Mutating a minibinder against the bacterial amidase AmpD

An arginine on a helix near the C-terminus of AmpD, a bacterial 1,6-anhydro-N-acetylmuramyl-L-alanine amidase, places a positive charge at one end of the site considered here. From there the surface runs past leucines and alanines to loops bearing a phenylalanine and a histidine. The binder is a helical protein of 93 residues.

Target sequence: MPSFTEIRRPSPNFSATPAHEKLGVCFHHSVMDFEATILHMLSPESRVSYHVLIGADGTRATLVPDDHVAWHAGVSSFHGRNNCNAFLLGVSFAVDTRTTPLTTAQIASALDWLAPRWLRHGWTPACMTDHRQVAPGRKDDLAPREWLRLLAAISEHFLPVV

Starting binder sequence: GLTPDEVAQRVGNARMQAMFQRQIDIVQRELDRAKAARNPDPEDIAFLEQVLRALIALYRYNRRNPFRGRPSSPGDALNPNSPAAQRARRARR

All structures and effects here are computed rather than measured, with each outcome resting on how a predicted interface scores.

In the starting model, the binder's second helix lies along the target from Arg145 to Leu159. Met16 in the binder's first helix touches the target's Phe78 and His79, and a binder loop carrying Phe67 and Ser72 settles nearby. Each mutant is built on, and compared with, the best design so far, called the template. Mutations are always in the binder.

We begin with Asp44Glu, which gives a better predicted binder. Position 44, in the second helix, forms a salt bridge with the target's Arg145 both before and after the change. Glutamate keeps the negative charge and adds a methylene group, and the extra reach may let the pair meet more comfortably. The binder also shifts, bringing its Met16 against the target's Ala126. This mutant becomes the template.

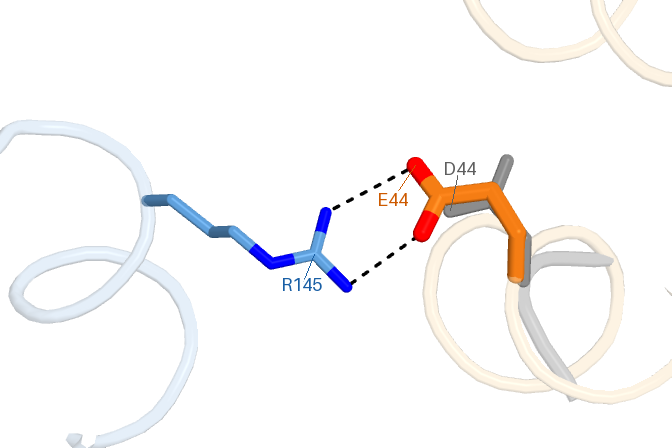
Asp44Glu beside Arg145, with the old side chain in gray, the new one in orange and the target's residues in blue. Only one of the repeated predictions is pictured each time, with dashes for its possible hydrogen bonds; some don't hold up in repeat predictions, and the text doesn't count them.

With Asn13Phe, in the first helix, the modelled interface deteriorates. Neither asparagine nor phenylalanine makes steady contact with the target, so the new ring has no partner to pack against. The pose moves, but the contacts do not explain the decline. Asn13 stays.

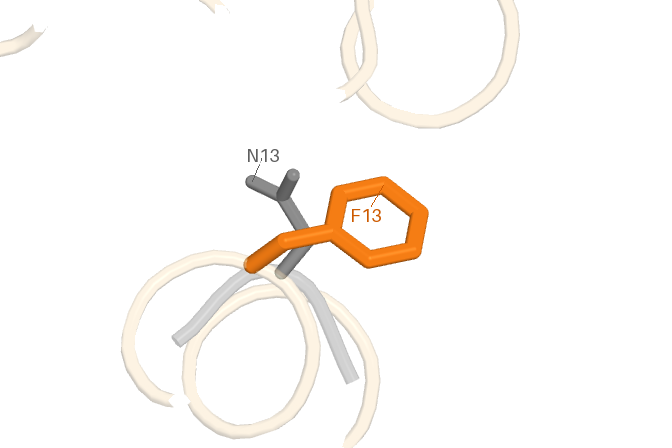
Asn13Phe, with no target residue near enough to be drawn.

Ala57Arg, in the second helix, leaves the score essentially level. Alanine only grazes the target's Ser155 and Leu159, whereas arginine lies against Leu159 and hydrogen bonds to the backbone of Leu159 and Pro160. As the pose adjusts, the binder's Phe20 reaches Ala126 and its Tyr61 reaches Pro160, but its Leu58 leaves Ser155. New hydrogen bonds need not bring a net gain, perhaps because fixing a flexible side chain and stripping away its water both carry a cost. The template is unchanged.

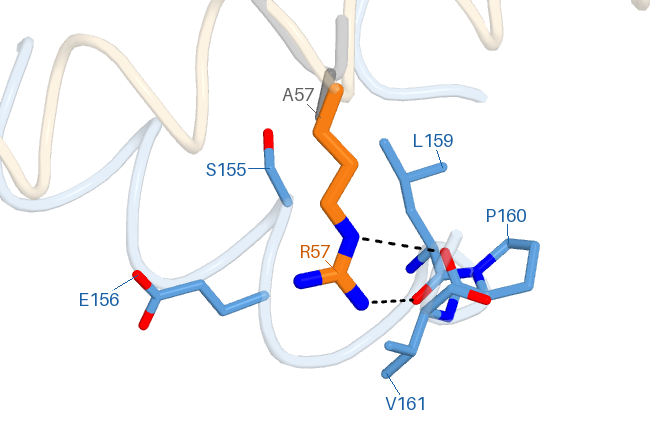
Ala57Arg with the target's Ser155, Glu156, Leu159, Pro160 and Val161.

Leu78Lys, in the binder's third helix, makes no appreciable difference to predicted binding. Although the pose shifts, neither side chain has a steady contact with the target, which probably explains why a charge can replace a hydrocarbon here. The mutation is not kept.

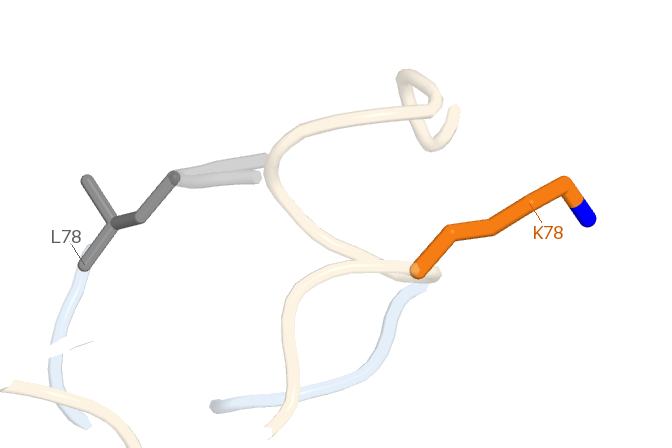
Leu78Lys, with the old binder laid onto the new pose and no target residue close enough to show.

The next mutant combines Glu44Arg and Ala54Asp, and it is far inferior by the score. The model can no longer place the binder with confidence, so only the old contacts can guide us. Glu44 pairs with the target's Arg145, which an arginine would be expected to repel. Ala54, further along the second helix, fits against the target's Ala152, where aspartate would push a charge into a close nonpolar contact. Either could be responsible, and both are discarded.

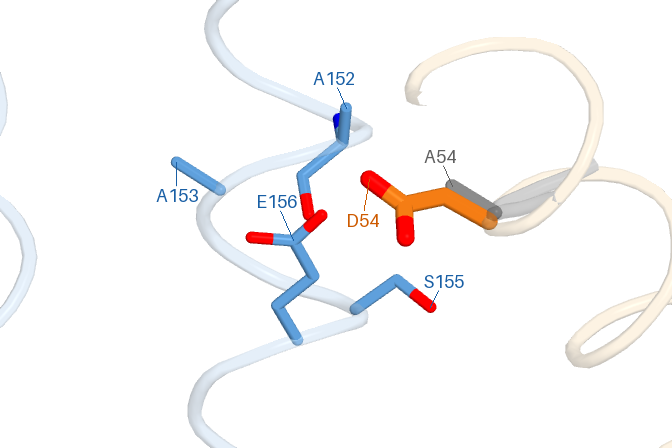
Ala54Asp in the mutant laid onto the template's pose, with the target's Ala152, Ala153, Ser155 and Glu156.

Met16Ser together with Phe47Glu yields a poorer predicted binder, again without a reliable pose. In the template, Met16 rests on the target's His79 and Ala126, and Phe47, in the second helix, lies against Arg145 and Arg149. Glutamate might seem a natural partner for two arginines, but their long stems and flat guanidinium groups also suit an aromatic ring. Lost packing at either position is a plausible cause, and the template keeps both residues.

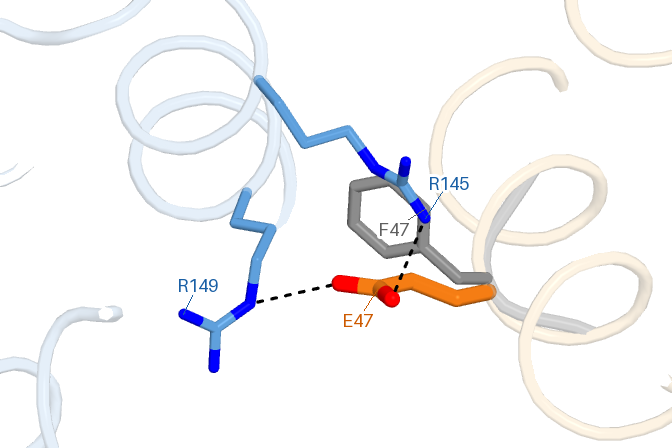
Phe47Glu next to the target's Arg145 and Arg149.

When Phe47Lys is paired with Leu58Lys, the modelled interface deteriorates sharply, and the binder's placement is uncertain. Lysine at 47 would replace the ring with a positive charge beside two target arginines. Leu58, also in the second helix, sits among the target's Pro125, Leu151, Ser155 and Leu159, a largely nonpolar patch with little to compensate a buried charge. Both changes look unfavorable, though their effects cannot be separated. Neither goes forward.

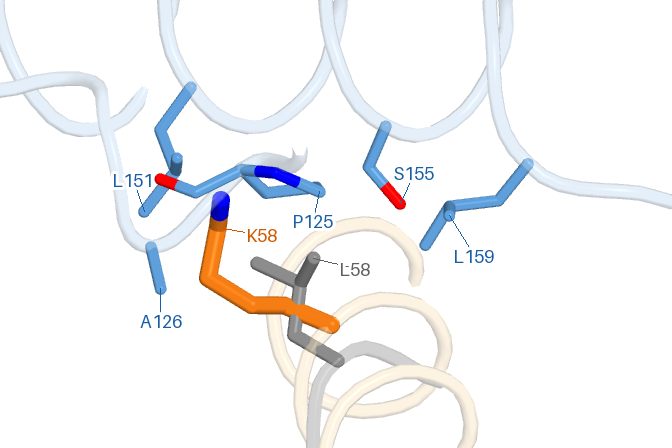
Leu58Lys in the mutant superimposed on the template's pose, with the target's Pro125, Ala126, Leu151, Ser155 and Leu159.

The mutant carrying Met16Tyr is superior by the score. Tyrosine packs on the same target residues as methionine, His79 and Ala126, and its broad, rigid ring may cover them more effectively. The pose also shifts, so that the binder's Arg70 forms a salt bridge with the target's Glu21 while approaching the like charge of Arg81. The gain may therefore be partly indirect. Tyr16 joins Glu44 in the template.

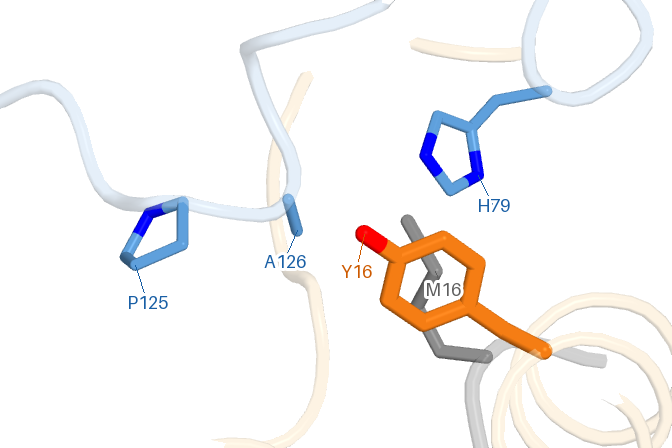
Met16Tyr with the target's His79, Pro125 and Ala126.

Introducing Ala57Arg and Gly69Ile together produces a much better predicted binder. Where alanine only brushes the target's Ser155, Arg57 hydrogen bonds to the backbone of Leu159 and Pro160 and packs on Leu159 and Val162. In the binder's loop, Gly69 has no steady contact, but isoleucine nestles among the target's Leu23, Phe78, His79 and Arg81. The binder moves, its Pro71 meets the target's Gly80, and its Ser72 forms a backbone-to-backbone hydrogen bond with that glycine. Arg70 loses both its salt bridge to Glu21 and its close approach to Arg81.

Since Ala57Arg alone is neutral on an earlier template, it is tempting to credit Ile69, which plausibly fills a hydrophobic niche and steadies the loop. Ile69 is not tested alone, however, and the two may cooperate. Both are carried forward.

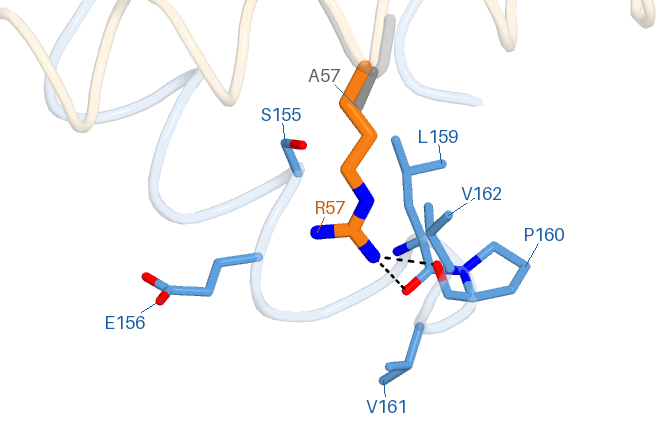
Ala57Arg with the target's Ser155, Glu156, Leu159, Pro160, Val161 and Val162.

Tyr16Met with Arg87Trp is inferior by the score. Methionine still touches the target's His79 and Ala126, and tryptophan, in the fourth helix, finds Ala86 where arginine has no steady partner. In the shifted pose the binder's Phe20 picks up Ala126 and its Phe67 picks up Cys127, but Leu58 slips off Ser155 and Tyr61 off Pro125. The decline agrees with the earlier preference for Tyr16, although the tryptophan may contribute. The template stands.

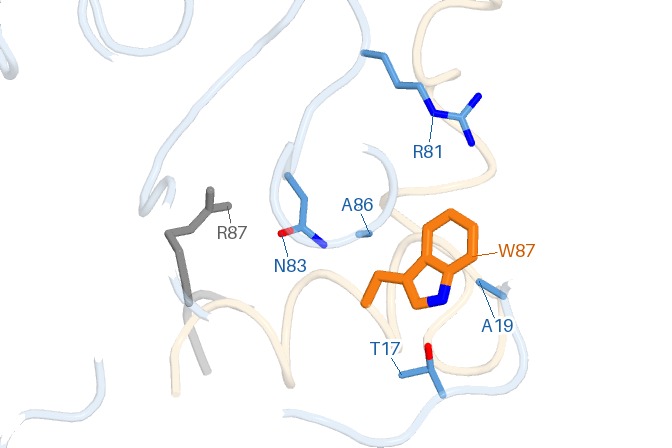
Arg87Trp, with the old binder laid onto the new pose, near the target's Thr17, Ala19, Arg81, Asn83 and Ala86.

Leu55Pro and Arg70Ala together make a much poorer predicted binder. Leu55 only lightly touches the target's Leu148 and Leu151, and proline makes no steady contact. Lacking an amide hydrogen, proline may also distort the second helix. In the loop, Arg70 has a backbone hydrogen bond to the target's Arg81, whereas alanine merely skims His79 and Arg81. The binder repositions and its Asp76 gains a hydrogen bond to His20 and a salt bridge to Arg81, but Leu58 loses Leu159, Ile69 loses Leu23 and Pro71 loses Gly80. Both helix and loop appear disturbed, and neither mutation is retained.

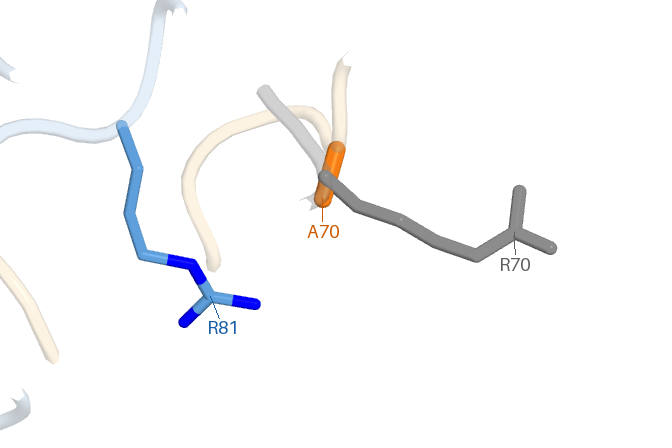
Arg70Ala beside the target's Arg81.

On combining Tyr16Phe with Arg57Phe, the modelled interface deteriorates markedly. Without the hydroxyl, the ring at 16 contacts the target's Phe78 and His79 instead of His79 and Ala126. Phe57 still packs on Leu159, but its side chain cannot donate arginine's hydrogen bonds to the target backbone. In the altered pose, the binder's Gln9 and Asn13 hydrogen bond to His79 and its Phe67 touches Cys127, while Leu58 loses Ser155 and Leu159 and Tyr61 loses Pro125. These changes suggest a second helix that sits less well, though either mutation could cause that. Tyr16 and Arg57 remain.

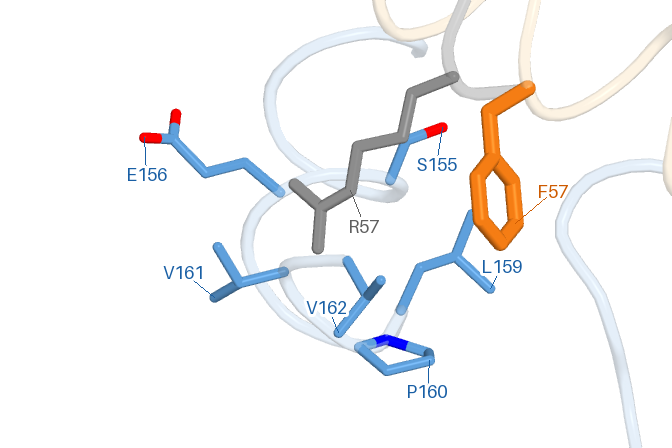
Arg57Phe with the target's Ser155, Glu156, Leu159, Pro160, Val161 and Val162.

Predicted binding is about the same after Pro83Gly, in the binder's fourth helix. Proline has no steady target contact and glycine only just reaches the target's Asn83, so this position seems peripheral. The template keeps its proline.

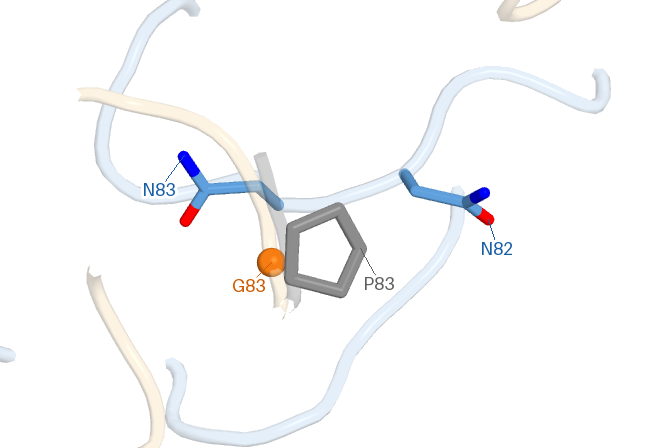
Pro83Gly near the target's Asn82 and Asn83.

With Gln50Arg and Leu58Ile, both in the second helix, the modelled interface improves. Gln50 hydrogen bonds to the target's Glu156, while arginine makes a salt bridge with it and packs on both Glu156 and Ala152. Ile58 retains leucine's contacts with Pro125, Leu151 and Ser155 but not Leu159, and the binder's Tyr61 gains Pro160. Adding a complementary charge while keeping position 58 hydrophobic is a reasonable explanation, though the share of each is unknown. Both enter the template.

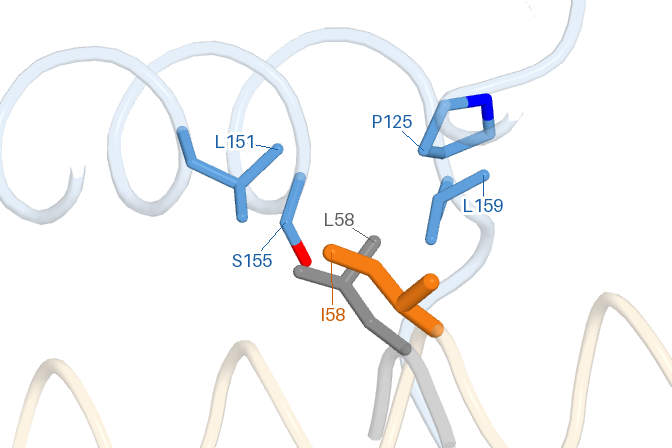
Leu58Ile among the target's Pro125, Leu151, Ser155 and Leu159.

Asn13Phe, tried on this template, gives a poorer predicted binder. Asparagine has no steady contact, and the ring now makes only glancing contact with the target's His79 and Ala126. The pose shifts, Tyr61 loses the target's Pro160, and Pro71 and Ser72 both let go of Gly80. Phenylalanine here is unfavorable on both templates, possibly because it alters how the binder sits while adding little packing. Asn13 is kept.

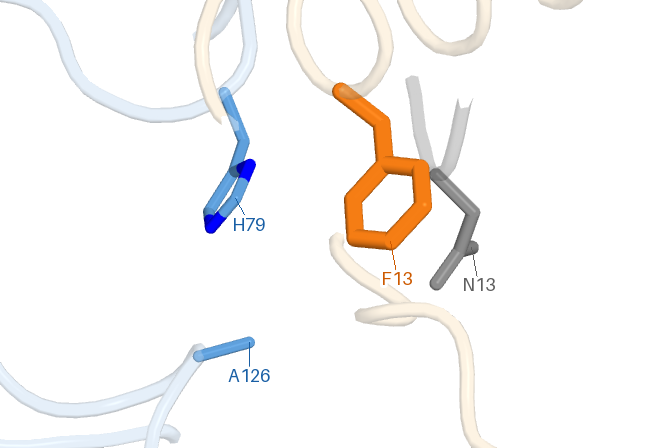
Asn13Phe with the target's His79 and Ala126.

The best design overall carries Met16Tyr, Asp44Glu, Gln50Arg, Ala57Arg, Leu58Ile and Gly69Ile. It is a far better predicted binder than the starting design, and its interface is modelled with confidence.

Final binder sequence: GLTPDEVAQRVGNARYQAMFQRQIDIVQRELDRAKAARNPDPEEIAFLERVLRALIRIYRYNRRNPFRIRPSSPGDALNPNSPAAQRARRARR

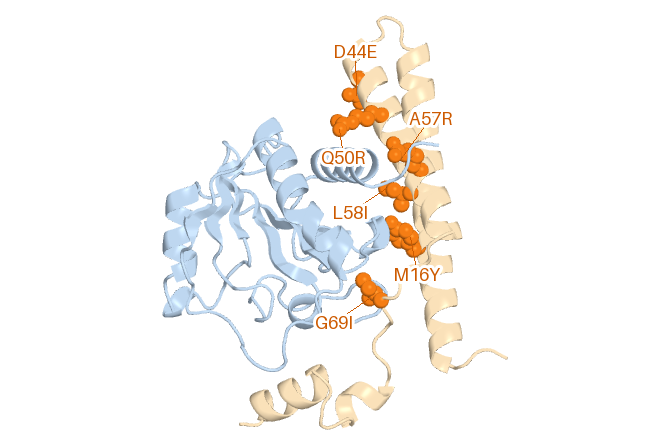
The final complex, with the target in pale blue, the binder in pale orange and side chains that differ from the start as orange spheres.

For this target, the predictions favor a binder helix with a nonpolar center and matched charges beside it. That means glutamate at 44 for the target's Arg145, an aromatic ring at 47 against Arg145 and Arg149, and arginine at 50 for Glu156. Val51 and Ala54 supply compact packing on Leu148 and Ala152, Ile58 covers Pro125 and Leu151, and Tyr61 spans Thr124, Pro125, Leu159 and Pro160. Arg57 offers hydrogen bonds to the target's backbone, although it brings no gain when introduced alone.

Beside that helix, the models favor tyrosine at 16 and Phe67 against the target's His79 and Ala126, and a hydrophobic side chain at 69 among Leu23, Phe78, His79 and Arg81, with binder residues 70 to 72 held along the target's Gly80 to Asn82. They disfavor phenylalanine at 13. On evidence from paired mutations, they also argue against a positive charge at 44, charges at 47, 54 or 58, proline at 55, and giving up Tyr16, Arg57 or Arg70.